# Mutating an antibody Fv against UPF0147 protein ENF95_01535

The starting design is an antibody Fv that sits against the helices of its target, UPF0147 protein ENF95_01535.

Target: MDIETIIQALSQIKDDRTVPKNIRASCEECIKDLQNENEELSVRINACISTLDEVSNDPNIPSYTRTQIWNIVSMLEALQHSS

Starting design: VH: QVQLVQSGAEVKKPGSSVKVSCKASGGTSGSNPVSWVRQAPGQGLEWMGWINTLRGITNYAQKFQGRVIITADESSNTAYMELNSLKSEDTAVYYCAKGMLELIDIKTIRVILPLDIWGQGTMVTVSS VL: DIVLTQTPLSLPVSLGDQASISCRSSQSLLLSDGNSALHWYLQKPGQSPKLLIYKASNRFSGVPDRFSGSGSGTDFTLKISRVEAEDLGVYFCSQLDLDRPGTFGAGTKLELK

Backbone model:
Amino acid sequence: MDIETIIQALSQIKDDRTVPKNIRASCEECIKDLQNENEELSVRINACISTLDEVSNDPNIPSYTRTQIWNIVSMLEALQHSS
Amino acid sequence: QVQLVQSGAEVKKPGSSVKVSCKASGGTSGSNPVSWVRQAPGQGLEWMGWINTLRGITNYAQKFQGRVIITADESSNTAYMELNSLKSEDTAVYYCAKGMLELIDIKTIRVILPLDIWGQGTMVTVSS
Amino acid sequence: DIVLTQTPLSLPVSLGDQASISCRSSQSLLLSDGNSALHWYLQKPGQSPKLLIYKASNRFSGVPDRFSGSGSGTDFTLKISRVEAEDLGVYFCSQLDLDRPGTFGAGTKLELK
């Protein structure tokens, strides 16, 4: 499992028209953060996790999207700990 | 290498509760996610639930819904499983295990959780 | 819940034999990308279970190549090409992902004749 796979997963949410605009925009911002090769990977992952944590608490998030966000966070945490 | 070390064996009376701990060591952060699996004497394995130890998000097997509480303390790299209203049939070895994560469907964002690291097990005996 | 049915429940062998263990799922474990979410574990006497095979056919790190997994959807097989003494114990199939409650088969005890 690698960072490109996580970016593809985020893109599924970003492009899902049933997902509110602010949540889609947050996923796009995570993609940009993860692609910022000027930062260390751990910094990129932590920035994305922080954004997704806020998104998961949004009262308008669809239930299926919250589950997808949690799965992505789990993958990011595993990637960070595998170095 | 991450290792999972569980609390010691317990003897409990029916109607009481038990709380088993699972401490991750040898890693920089705790295991995530952590699953709990039990095995009654001479029986097979039974999955109880898992926790995302950083977010506190849980998923419980329906059989244990309402009786099991899985928690985590990130600062001590420890997960806990509490089982309430114990009966004699809850006598078992209780394992914690760490799952290895792999994305298996990009479109639905489905993630598998094979259990690659297991604790040593904790025997809980419920005497009738 | 998904029921996993293993056969046989007991498999007596001599060392060097080929062994074959079956797991059948009550529902398809096939995912939209063609993978199957079926895993195999070995539990040796007095030990915790250990992961052998994940996603039906992928050997976990350090697992000898005499172990192979196959199958898709509802029917899965674990094969051991030449049984060694360290392979004795109980084999479990399992399904587990982040979205669905996990389940295990009843186990197959691989033992000496």

All structures and changes in binding here come from computation, not measurement. Numbering is sequential along each chain; binder residues are marked VH or VL, and unmarked residues are the target's.

CDR-H3 supplies most of the packing, with VH Ile109 against Ala9, Gln12, Ile13, Gln68 and Ile72. In CDR-H2, VH Arg55 forms salt bridges with Asp53 and Glu77, while VH Ile57 rests on Trp70. CDR-L3 meets Asn71. Each mutant is made from, and compared with, the best design so far, called the incumbent.

## 1. VH K107R

What does arginine do in place of VH Lys107, which grazes Gln12? Predicted binding is about the same, and the incumbent stays. Arginine keeps the charge and only brushes Gln12 and Gln68, probably adding little.

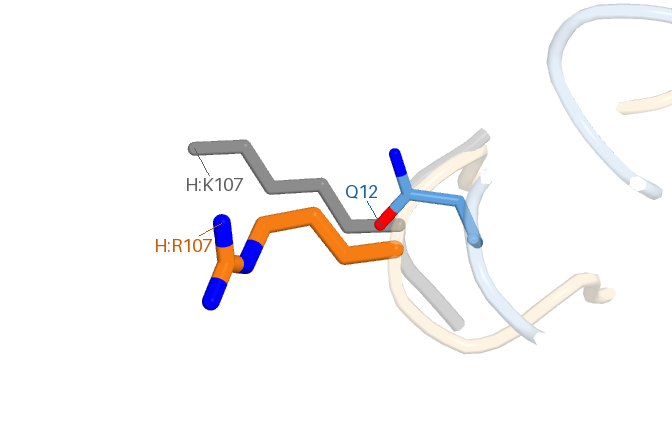
VH K107R near Gln12, with the old side chain gray, the new one orange and the target blue. The close-ups each come from a single predicted structure, whose polar contacts are dashed; the description keeps to bonds found in a majority of the models.

## 2. VH G30S + R55D

What if VH Gly30, skimming His81, becomes serine, and VH Arg55, paired with Asp53 and Glu77, becomes aspartate? Predicted binding is far weaker, and no reliable pose emerges. Repulsion between acidic side chains is plausible, though neither mutation is isolated.

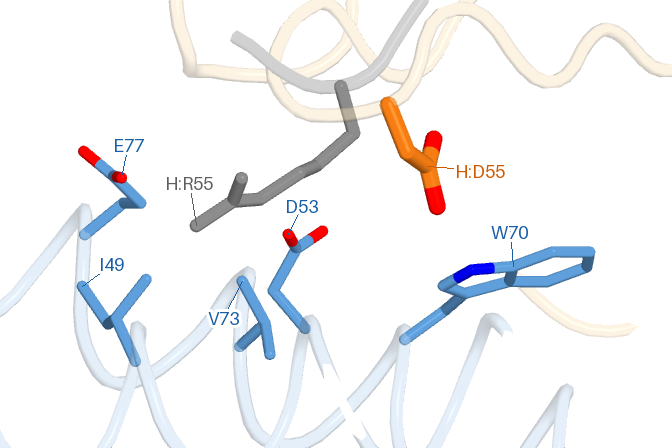
VH R55D with Ile49, Asp53, Trp70, Val73 and Glu77.

## 3. VH P33I + L54V

How do isoleucine for VH Pro33, which lacks steady contact, and valine for VH Leu54, lying against Glu77, fare? The mutant is far superior by the score and becomes the incumbent. VH Ile33 merely grazes Ser74, and VH Val54 Glu77. The VH Gly30 backbone gains a hydrogen bond to His81 while VH Ile106 leaves Ala9, so the loops may settle differently.

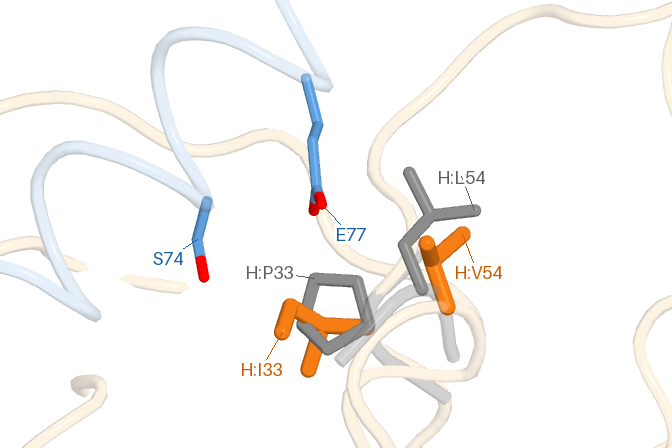
VH P33I + L54V with Ser74 and Glu77.

## 4. VH I33L + VL L98N

What follows when VH Ile33, brushing Ser74, becomes leucine, and VL Leu98, against Asn71, becomes asparagine? Predicted affinity is lower. VH Leu33 still brushes Ser74, VL Asn98 adds a hydrogen bond to Asn71, and CDR-H3 gains packing, so the contacts do not explain the decline.

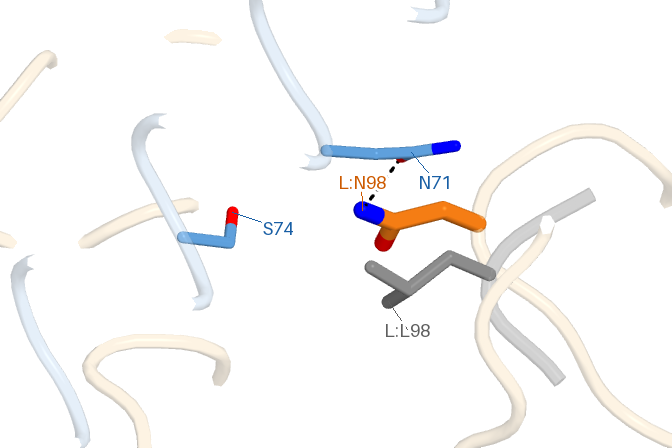
VL L98N with Asn71 and Ser74.

## 5. VH L101V + VL L98E

What about valine for VH Leu101, resting on Ser74, with glutamate for VL Leu98, on Asn71? The pair is predicted to impair binding greatly. Valine contacts Ser74, Met75 and Ala78, while glutamate trades Asn71 packing for a hydrogen bond to Ser74. Burying a charge may be costly, but either mutation could be responsible.

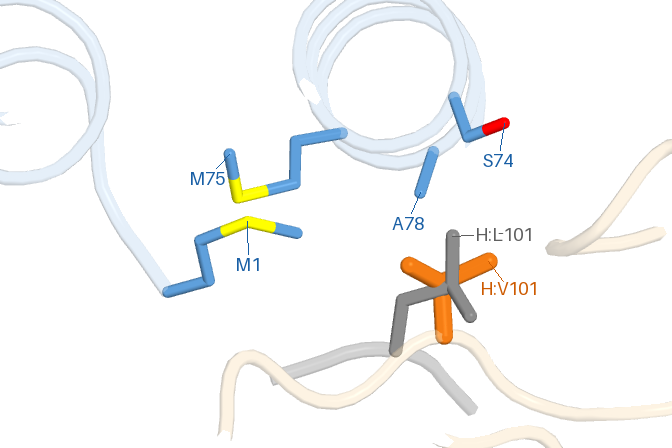
VH L101V with Met1, Ser74, Met75 and Ala78.

## 6. VH S29A

Does alanine for VH Ser29, a CDR-H1 residue just reaching His81, matter? Predicted affinity is essentially unchanged, and the incumbent stays. Alanine touches His81 just as lightly, suggesting that the hydroxyl contributes little.

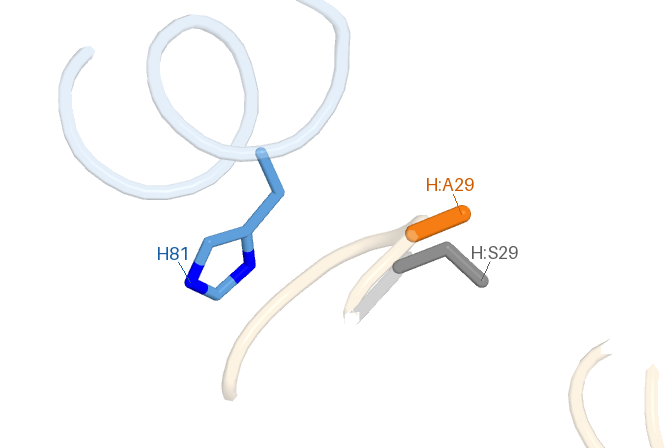
VH S29A beside His81.

## 7. VH R55Y + V111I

What if tyrosine replaces VH Arg55, bridging Asp53 and Glu77, and isoleucine replaces VH Val111, against Asn71 and Met75? The mutant is predicted to bind much more weakly. Isoleucine keeps those contacts and tyrosine rests on Val73, but the salt bridges disappear, as does the VH Gly30 hydrogen bond. Lost charge pairing is the likeliest cause.

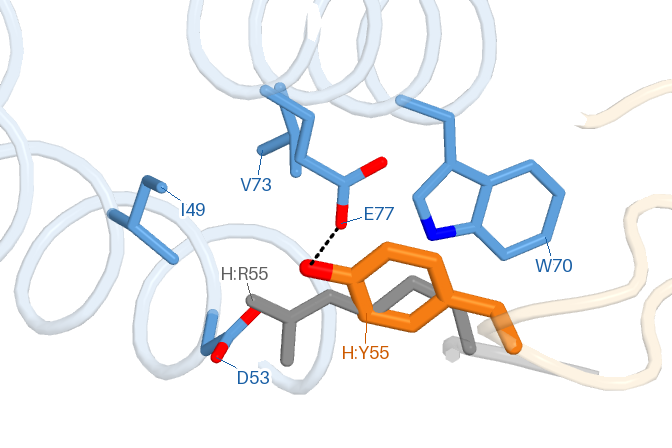
VH R55Y with Ile49, Asp53, Trp70, Val73 and Glu77.

## 8. VH I109V + VL L98D

What comes of valine for VH Ile109, among Ala9, Ile13, Gln68 and Ile72, plus aspartate for VL Leu98, on Asn71? Predicted affinity is far lower. Valine no longer reaches Ile13. Aspartate hydrogen-bonds to Asn71, but VL Asp99 stops doing so, and VH Val111 leaves Met75. Looser packing and adjacent negative charges may both contribute.

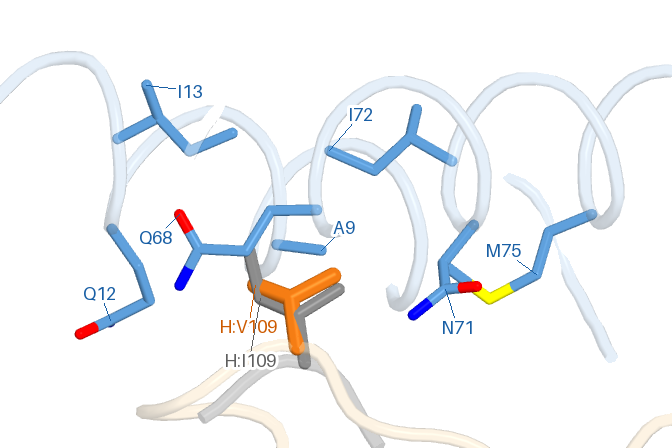
VH I109V with Ala9, Gln12, Ile13, Gln68, Asn71, Ile72 and Met75.

## 9. VH L101I + I109G

And if VH Leu101, on Ser74, becomes isoleucine while VH Ile109, in the patch around Ile13 and Ile72, becomes glycine? The mutant is far inferior by the score and cannot be placed with confidence. Glycine presumably leaves that patch unfilled and loosens the loop, though its effect is not isolated.

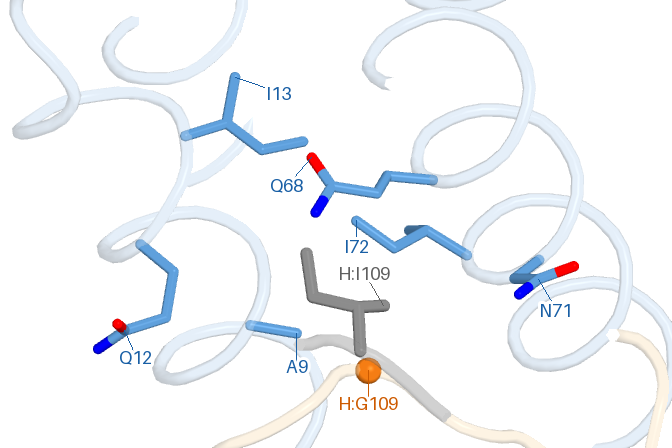
VH I109G, overlaid on the earlier pose, with Ala9, Gln12, Ile13, Gln68, Asn71 and Ile72.

## 10. VH S31F

How does phenylalanine serve in place of VH Ser31, which skims Ala78? Predicted binding is stronger, making this the incumbent. The ring finds no steady contact. VH Arg55 gains packing against Glu77, while VH Gly30 and VH Asn32 lose hydrogen bonds, leaving no clear explanation.

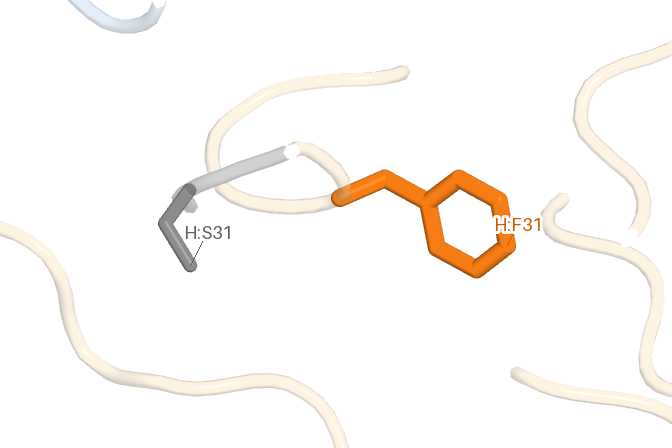
VH S31F, with the old binder overlaid on the new pose.

## 11. VH L101V

What does valine alone do at VH Leu101, now lying against Ala78? Predicted binding is much weaker. Valine meets Ser74, Met75 and Ala78, and VH Asn32 gains a hydrogen bond to the Ser74 backbone. These added contacts do not account for the loss.

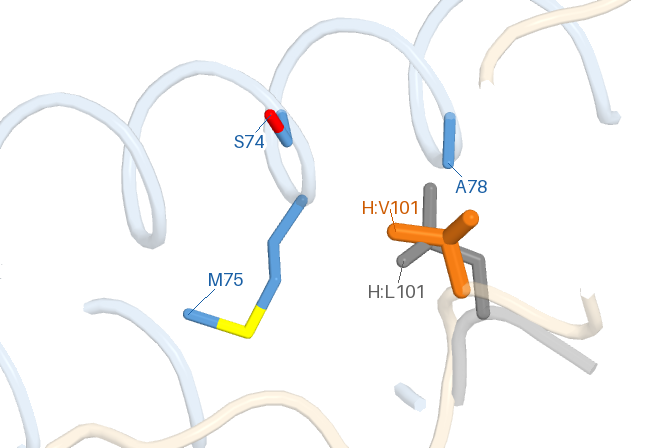
VH L101V with Ser74, Met75 and Ala78.

## 12. VH P114L + VL L31Y

What happens when VH Pro114 becomes leucine and VL Leu31 tyrosine, neither having steady target contact? The pair is predicted to improve binding and is carried forward. Neither new residue engages the target, but VH Leu103 regains Thr5 and Met75, VH Ile104 leaves Met75, and VH Ile106 shifts from Thr5 to Ala9. This suggests an indirect reshaping of CDR-H3.

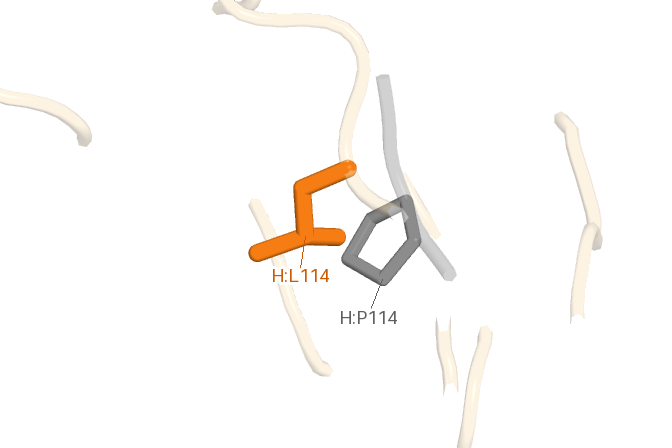
VH P114L, with no target residue close enough to draw.

## 13. VH I57S + L101W

What about serine for VH Ile57, on Trp70, and tryptophan for VH Leu101, on Ser74? Predicted affinity is much lower. Tryptophan reaches Met1, Met75 and Ala78, but serine loses Trp70, and the VH Thr108 backbone loses its hydrogen bond to Gln68. Uncovering Trp70 and crowding CDR-H3 are both possible causes.

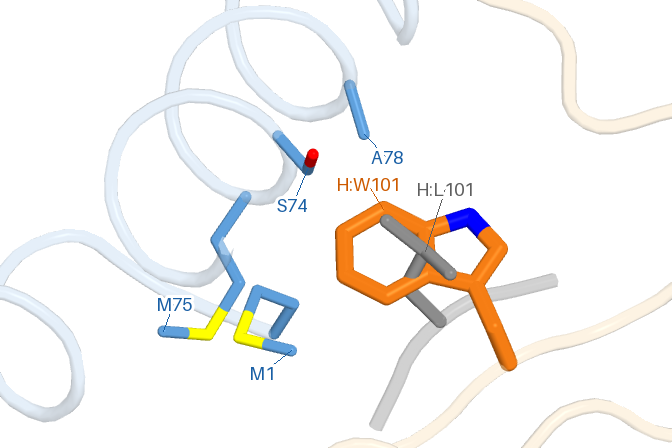
VH L101W with Met1, Ser74, Met75 and Ala78.

## 14. VH I57T + I109M

How do threonine for VH Ile57, on Trp70, and methionine for VH Ile109, in the patch including Gln12 and Ile13, compare? The mutant is predicted to bind far more weakly. Threonine loses Trp70, methionine keeps the patch except Gln12, and the VH Thr108 hydrogen bond goes. A polar group may suit Trp70 poorly, and flexible methionine may fit less snugly.

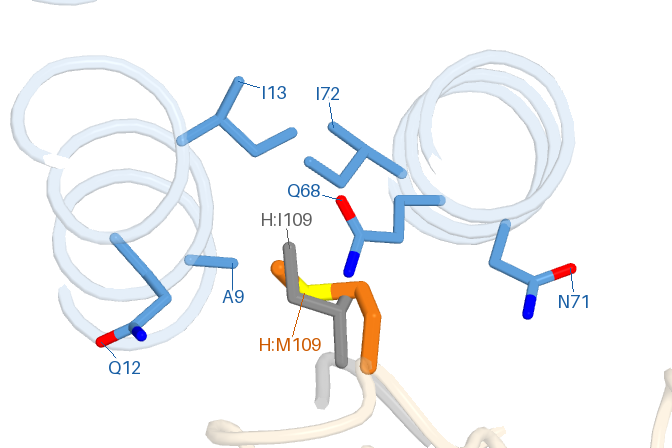
VH I109M with Ala9, Gln12, Ile13, Gln68, Asn71 and Ile72.

## 15. VH L101V

What does valine do in this incumbent, where VH Leu101 rests on Ser74? The two designs are about level by the score, so leucine stays. Valine only grazes Met1, Ser74, Met75 and Ala78. The contrast with mutant 11 suggests that its effect depends on the surrounding loops.

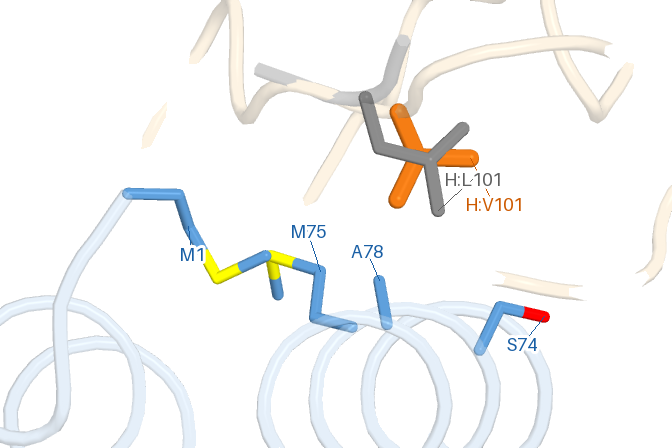
VH L101V with Met1, Ser74, Met75 and Ala78.

## 16. VH F31S + L101V

What if VH Phe31, without steady contact, reverts to serine as VH Leu101, on Ser74, becomes valine? The mutant is predicted to bind more tightly and becomes the incumbent. Valine settles against Met75, and serine brushes Ala78 and His81. VH Thr28 meets His81 and VH Asn32 hydrogen-bonds to Glu77, which loses some CDR-H2 packing. Since valine alone is neutral, serine appears to help alongside it, perhaps by letting CDR-H1 approach.

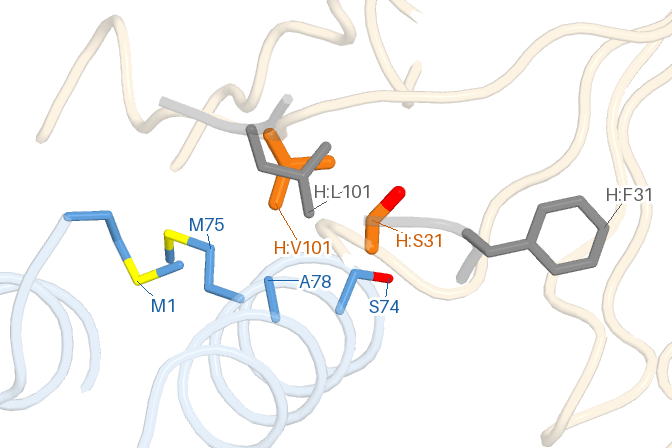
VH F31S + L101V with Met1, Ser74, Met75 and Ala78.

## 17. VH I57E + L103I

What results from glutamate for VH Ile57, on Trp70, and isoleucine for VH Leu103, against Thr5 and Met75? Predicted binding is far weaker, with no dependable pose. Charge beside Trp70 may be unfavorable, although altered branching at VH 103 could also matter.

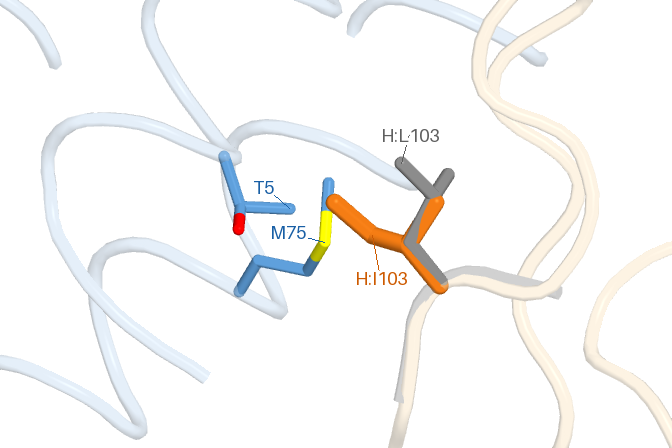
VH L103I, overlaid on the earlier pose, with Thr5 and Met75.

## 18. VH I57M + D116A

How does methionine for VH Ile57, on Trp70, fare with alanine for VH Asp116, which lacks steady contact? Predicted affinity is about the same, and the incumbent stays. Alanine remains off the target, while methionine keeps the Trp70 contact, probably because it too is hydrophobic.

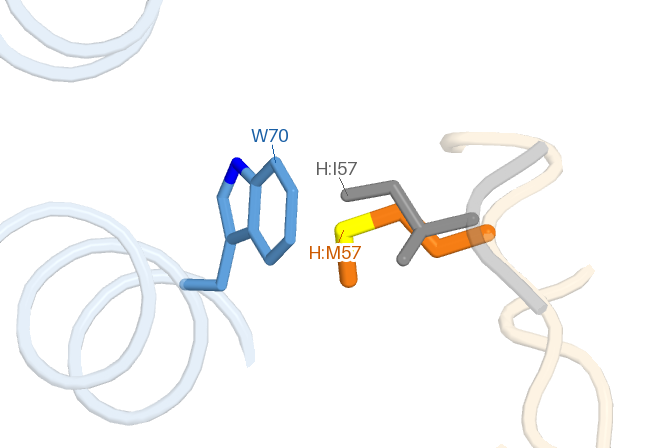
VH I57M beside Trp70.

## The overall best design

Mutant 16 is the overall best, far superior to the start by the score and with a confidently predicted interface. It carries VH P33I + L54V + L101V + P114L and VL L31Y.

Final design: VH: QVQLVQSGAEVKKPGSSVKVSCKASGGTSGSNIVSWVRQAPGQGLEWMGWINTVRGITNYAQKFQGRVIITADESSNTAYMELNSLKSEDTAVYYCAKGMVELIDIKTIRVILLLDIWGQGTMVTVSS VL: DIVLTQTPLSLPVSLGDQASISCRSSQSLLYSDGNSALHWYLQKPGQSPKLLIYKASNRFSGVPDRFSGSGSGTDFTLKISRVEAEDLGVYFCSQLDLDRPGTFGAGTKLELK

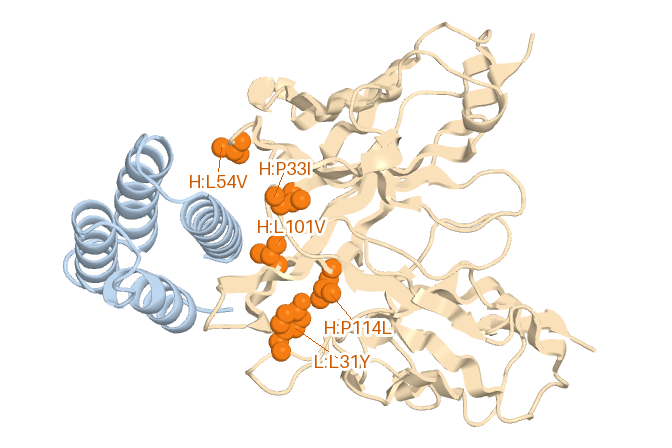
The final complex, with the target pale blue, the binder pale orange and side chains that differ from the start as orange spheres.

## What this target wants

The predictions favor a hydrophobic CDR-H3: VH Ile109 filling the patch around Ile13 and Ile72, VH Ile106 along Gln8, Ala9 and Gln12, and VH Val101, VH Leu103 and VH Val111 around Met75. They also favor arginine at VH 55 for Glu77, isoleucine or methionine at VH 57 for Trp70, and leucine at VL 98 against Asn71. Hydrogen bonds to Asn71, Glu77 and His81 complete the modelled interface.

Designs score worse when they lose that arginine, replace VH Ile109, or put polar or acidic residues at VH 57 or VL 98, although all this evidence comes from paired mutations. Predicted gains involve residues with little direct contact, and the preferences at VH 31 and VH 101 shift with context, so a result at either should not be assumed to carry over to another design.